Researcher: A tryptophan sits amid the helical, largely nonpolar site on this target, a cyclic nucleotide-binding domain-containing protein from Nitrospirota.

The target sequence is: MENKEIREISFFKDLDDSGMQALMGSIQTKEYKAGDIIFREGSISSDLYIVLSGKVGVNKMTAEGDQFPFATLKKGQGFGIMSFLDGRKHDATTVAEEDTRLLVLERSEFDRLVQAHPAIALKIFWNIAIDLAALVREMNSQHMDLMHMMFRQSK

The starting minibinder is: MSLSEEIARLLVQMFERQLEILAEADDEDDVDERIEEVVGEVLAAMYRMFPPDATEEEAEEFVEEYAPDLSPEVVERLREALREYVRRR

The predicted pose of the binder on its target:
Amino acid sequence: MENKEIREISFFKDLDDSGMQALMGSIQTKEYKAGDIIFREGSISSDLYIVLSGKVGVNKMTAEGDQFPFATLKKGQGFGIMSFLDGRKHDATTVAEEDTRLLVLERSEFDRLVQAHPAIALKIFWNIAIDLAALVREMNSQHMDLMHMMFRQSK
Amino acid sequence: MSLSEEIARLLVQMFERQLEILAEADDEDDVDERIEEVVGEVLAAMYRMFPPDATEEEAEEFVEEYAPDLSPEVVERLREALREYVRRR
């Protein structure tokens, strides 16, 4: 995994060389084949995942046992963020939709980074906050688009 | 509770508050502005948990480096909150 690849990730943007070195000691890459499950709805893990290449499908189970696609994640997008932050159970099953490479940051590794390099960890937490807010703004935009479509149909 | 746990809790609370803002919004609300206000408050709180020896200049540089996507109004409020924190400690 190369420094350039990591610097393009929004969670890790603007780290200096010292911060990048510390982060490199805390992350790993995992490879998944098309169809592989990354984690299941209801399971517990405290890892942050970021798509380096490929695609990840996010699926939720109906009461009748059917899965429906909720989202598709692509290069640069992170997932598992809330479980990483507070340990809650995963609320969806994630599946590699094609051969996929993921950056994985374990919570215990991040906690060690917070203790050893608090300023670097602050930058990462700060970038997570910005990205969460961007996600909510995107949800608001999609809600407004749906309302706009409904208005046009009423013509 | 460790520093990491305290900050993670703030981010969870931030996200949950932002979802409440989205769910409760009516036509008169500027949802994006309210979401940004919550971000600014949480970022200031996070900074207060970090090393007490930061100068005003270091706090200003941090904001300049890490808040490029926030509105100028939110950035200025964040700067003011950080200046007050540095002066008070």

Modeller: That is target W126, and binder helices 2, 3 and 4 gather around it while helix 1 lies across the neighbouring surface. All structures and binding effects here are computed, not measured.

Researcher: What do the binder mutations Q18→A, E58→D and R77→L do? Only Q18 has steady contacts, with target A133 and V136.

Modeller: They are predicted to destabilize the complex greatly. A18 reaches only V136, so lost packing may contribute.

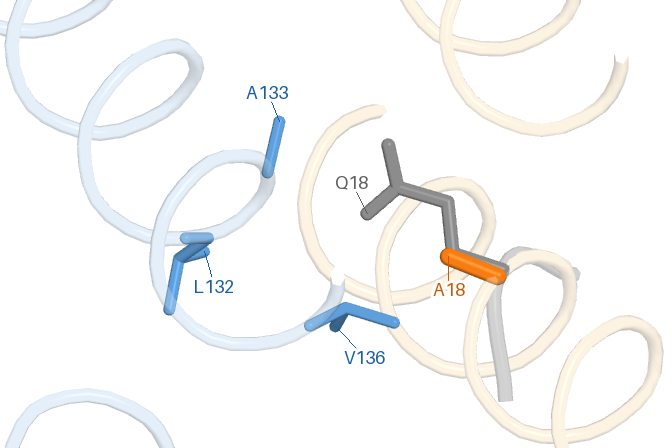
Q18→A near target L132, A133 and V136, with the old side chain gray, the new one orange and target residues blue. Here and below, any dashes link polar atoms that lie close in one sampled model; some don't hold up in repeat predictions, and the text doesn't count them.

Researcher: And S4→A, L22→A and L70→I? S4 hydrogen-bonds to target R107 and D111, L22 meets M139 and N140, and L70 touches I130.

Modeller: The modelled interface deteriorates sharply. I70 keeps its contact, but A4 loses the hydrogen bonds and A22 loses M139, plausibly loosening both ends of helix 1.

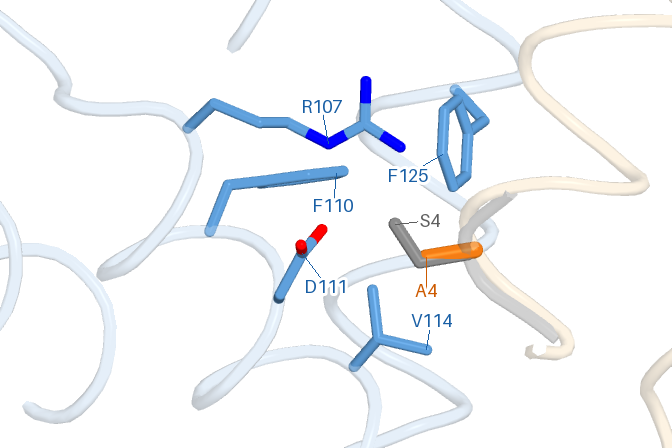
S4→A beside target R107, D111 and V114.

Researcher: What about I7→M, A8→G and Y47→L? The old residues rest on target F125, L85 and L122, respectively.

Modeller: The modelled interface improves, and this becomes the parent sequence. M7 spans target L122 and F125, while G8 and L47 make little contact. Methionine's flexible reach may help, though no design isolates it.

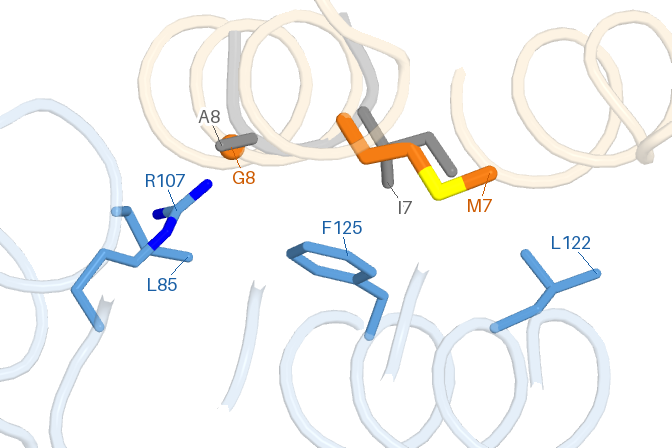
I7→M and A8→G near target L85, L122 and F125.

Researcher: Suppose S4→M joins M14→R and L22→E. S4 has its hydrogen bonds, M14 covers target A129 and L132, and L22 lies against V136, M139 and N140.

Modeller: That is predicted to destabilize the complex severely, leaving no reliable pose. Charges on largely nonpolar patches are a likely cause, since burying them costs their hydration.

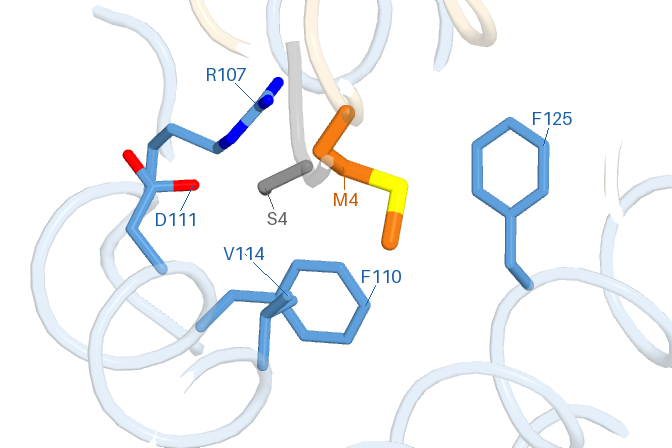
S4→M near target R107, D111 and F125.

Researcher: How do M7→Q, R9→K and L19→P fare? M7 contacts target L122 and F125, R9 grazes L85, and L19 touches M139.

Modeller: The modelled interface deteriorates greatly, and the binder's placement is uncertain. Proline may break helix 1, and glutamine is polar for that patch.

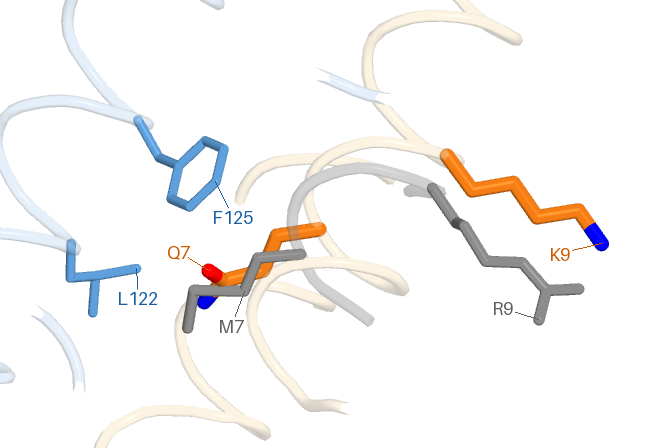
M7→Q and R9→K with target L122 and F125.

Researcher: Take S4→I with L11→R. Besides the hydrogen-bonding serine, this replaces a leucine nestled among target L85, F125, I128 and A129.

Modeller: The pair is predicted to destabilize the complex heavily, with no dependable pose. Arginine probably cannot satisfy its charge in that hydrophobic pocket, and isoleucine lacks serine's hydroxyl.

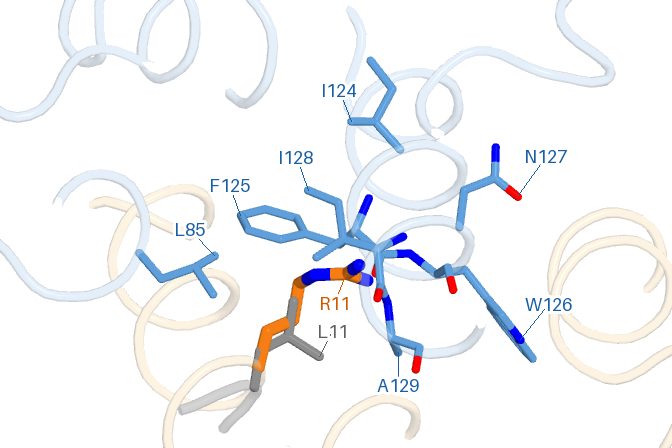
L11→R, overlaid on the parent's pose, among target L85, F125, I128 and A129.

Researcher: What of S4→F, D53→W and F62→S? S4 bonds to target R107 and D111, D53 brushes P118, and F62 contacts A119, L122, K123 and W126.

Modeller: Again the modelled interface deteriorates sharply. F4 packs widely, including against target F84, F110 and F125, but makes no hydrogen bonds, and W53 and S62 have no lasting contacts. The new packing apparently cannot repay the losses.

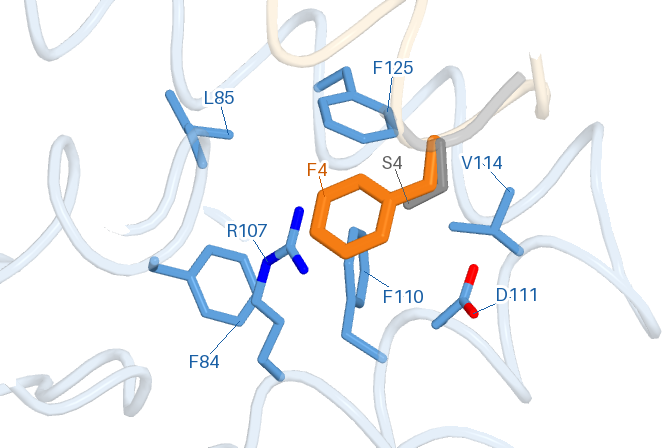
S4→F among target F84, R107, F110 and F125.

Researcher: And L43→F with F50→M? L43 leans on target W126, and F50 on A119 and L122.

Modeller: The modelled interface holds about level, so the parent sequence stays. F43 adds target A129 and I130, while M50 keeps only L122 and binder L78 loses W126. Gains and losses may cancel.

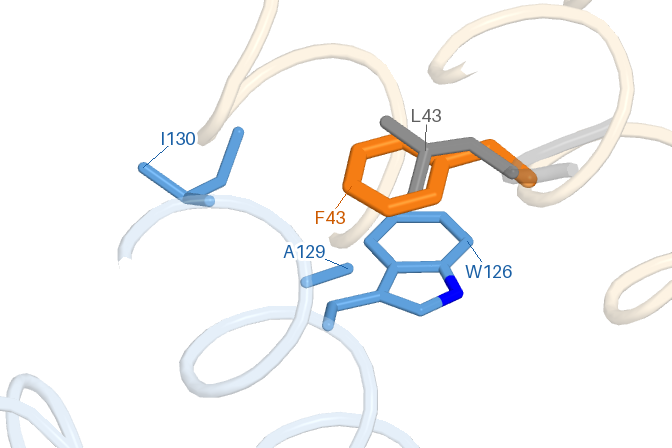
L43→F beside target W126, A129 and I130.

Researcher: Consider E16→W and D32→E. E16 forms a salt bridge with target R88, and D32 lies against R137.

Modeller: Predicted stability is essentially unchanged, and neither mutation is kept. W16 only skims R88, while the longer E32 pairs with R137, perhaps trading one salt bridge for another.

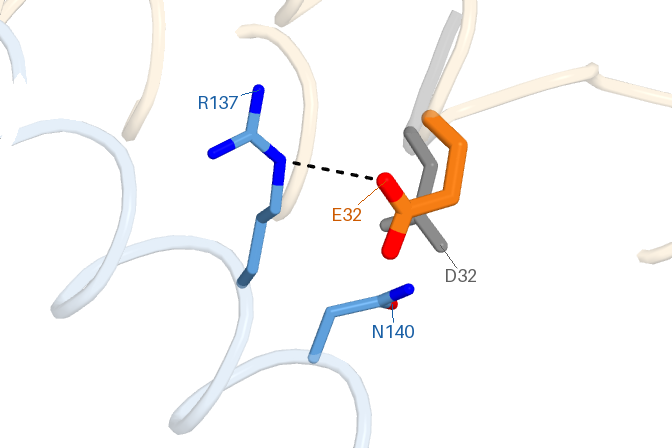
D32→E near target R137 and N140.

Researcher: What happens with L3→P, E16→A and L43→R? The originals meet target V114, R88 and W126, respectively.

Modeller: They are predicted to destabilize the complex greatly. P3 and A16 lose those contacts, with no replacement salt bridge. R43 still touches W126, but its charge may suit that spot poorly.

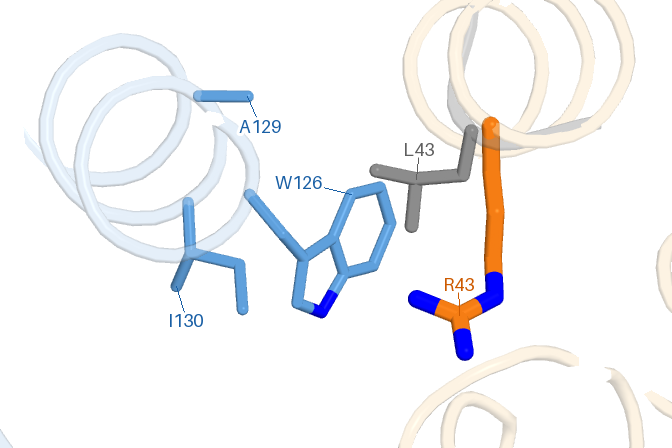
L43→R beside target W126, A129 and I130.

Researcher: How about S4→E and L22→N? S4 bonds to target R107 and D111, and L22 covers V136, M139 and N140.

Modeller: The modelled interface deteriorates drastically, and no pose is trustworthy. Glutamate might repel D111, and asparagine gives up hydrophobic packing.

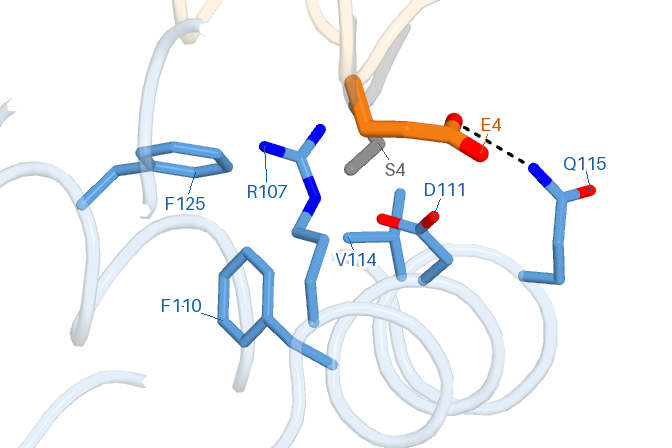
S4→E near target R107, D111 and V114.

Researcher: And S4→W, G8→L and I35→E? Alongside the serine's bonds, G8 lightly touches target L85 and F125, and I35 contacts A133, V136 and R137.

Modeller: These are predicted to destabilize the complex severely, with placement unresolved. The bulkier residues may crowd helix 1, and glutamate would face nonpolar A133 and V136.

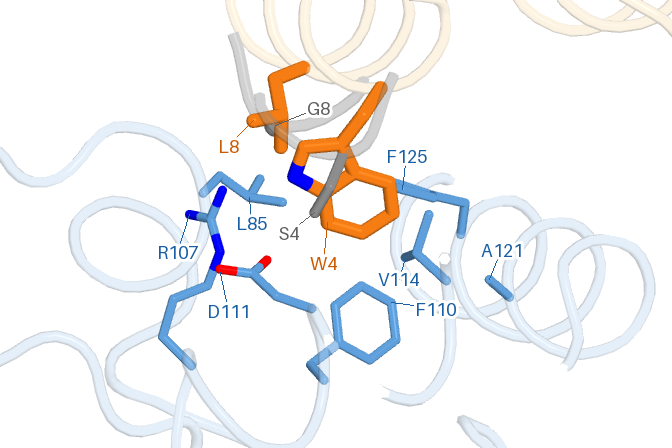
S4→W and G8→L near target L85, R107 and F125.

Researcher: What follows from E16→P and Q18→N? E16 pairs with target R88, and Q18 rests on A133 and V136.

Modeller: A large deterioration of the modelled interface, with no convincing pose. Proline lacks the backbone NH a helix needs, so it probably distorts helix 1, and the shorter asparagine may pack less well.

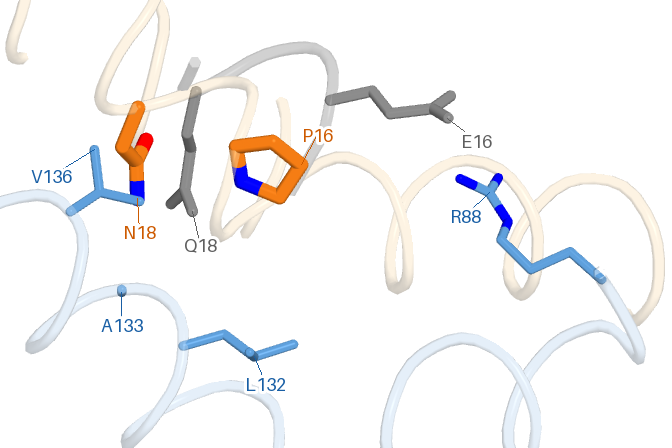
E16→P and Q18→N, overlaid on the parent's pose, near target R88, A133 and V136.

Researcher: Take S4→G and M14→I. S4 bonds to target R107 and D111, while M14 lies over A129 and L132.

Modeller: The modelled interface deteriorates markedly. G4 keeps only the backbone hydrogen bond to R107, and I14 has no steady contact, suggesting that serine's hydroxyl, methionine's reach or both matter.

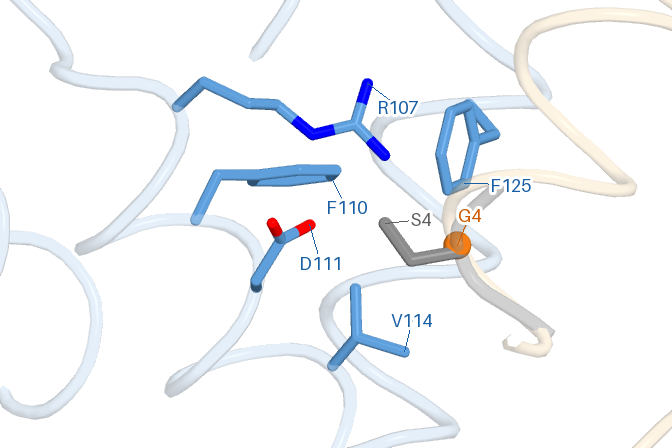
S4→G beside target R107, D111 and V114.

Researcher: What about L22→I and Y66→N? L22 touches target V136, M139 and N140, while Y66 lies against W126 and hydrogen-bonds to N127.

Modeller: They are predicted to stabilize the complex, and both enter the parent sequence. I22 keeps V136 and N140, N66 hydrogen-bonds to target K123 and W126, and binder D69 gains a salt bridge with target K13. A compact polar residue may suit this rim, though the mutations' effects cannot be separated.

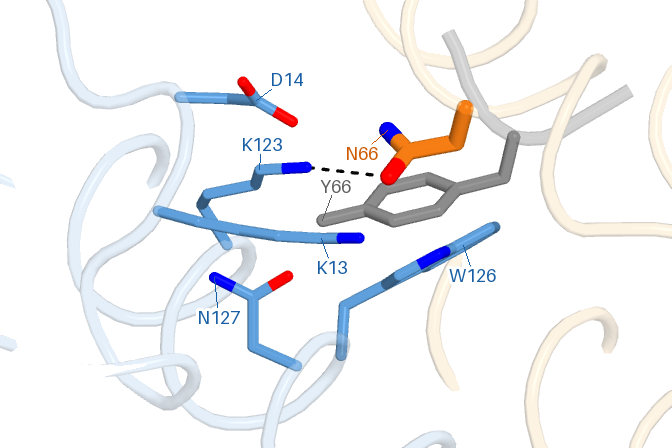
Y66→N among target K13, K123, W126 and N127.

Researcher: And M7→V, M14→F and V39→F? M7 touches target F125, M14 meets A129 and L132, and V39 grazes I130 and A133.

Modeller: The modelled interface deteriorates. V7 keeps F125 and F39 covers target A129, I130 and A133, but F14 shifts to A133, and binder L3, L11 and Q18 lose contacts. The rings may displace helix 1.

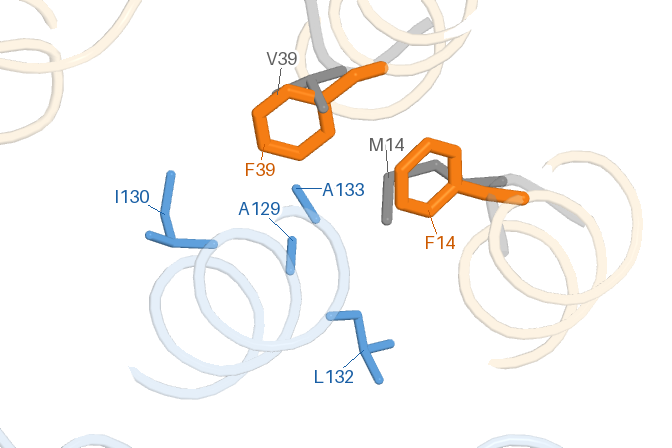
M14→F and V39→F near target A129, I130, L132 and A133.

Researcher: What if M14→F and V39→F, from those same contacts, come instead with V63→I, which has no steady target partner?

Modeller: That too is predicted to destabilize the complex. Both rings pack against target A129 and A133, while binder Q18 and I35 lose contacts and I63 gains none. Crowding by the phenylalanines would fit both designs.

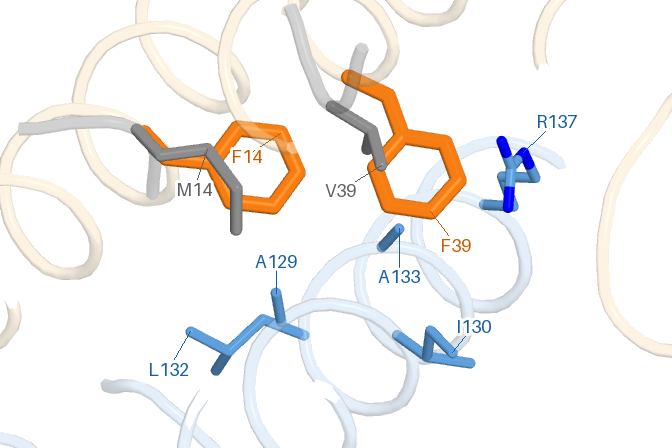
M14→F and V39→F near target A129, L132, A133 and R137.

Researcher: Which design is best overall?

Modeller: The one carrying I7→M, A8→G, L22→I, Y47→L and Y66→N. Its modelled interface is confident and greatly improved over the start.

Its sequence is: MSLSEEMGRLLVQMFERQLEIIAEADDEDDVDERIEEVVGEVLAAMLRMFPPDATEEEAEEFVEENAPDLSPEVVERLREALREYVRRR

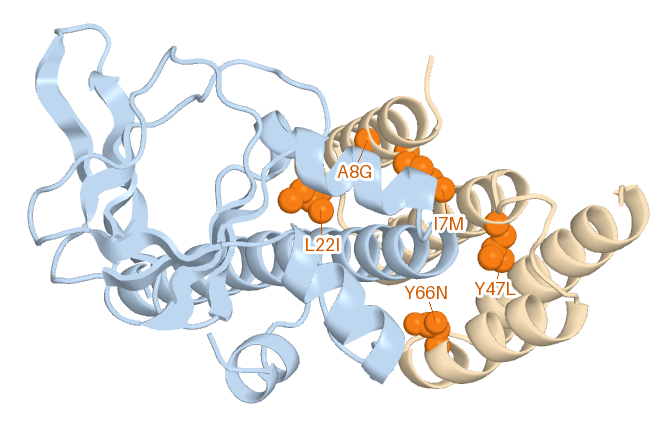
The final complex, with the target pale blue, the binder pale orange and side chains that differ from the start as orange spheres.

Researcher: So what does this target want from a binder?

Modeller: The predictions favor an unbroken helix 1 with a hydrophobic face, binder M7, L11, V12, M14, F15, L19 and I22, running from target F125 and L85 to V136 and M139. Binder Q18 and I35 add packing on V136. Around target W126, they favor nonpolar binder residues at 43, 46 and 62, with asparagine at 66. At the edges, binder S4 hydrogen-bonds to target R107 and D111, and acidic residues pair with target K13, R88 and R137.

They disfavor prolines in helix 1, charges on the hydrophobic face, and phenylalanines at both 14 and 39. Every design replacing S4 is also predicted to be far less stable, though mutations always come in groups, so each position's share is an inference.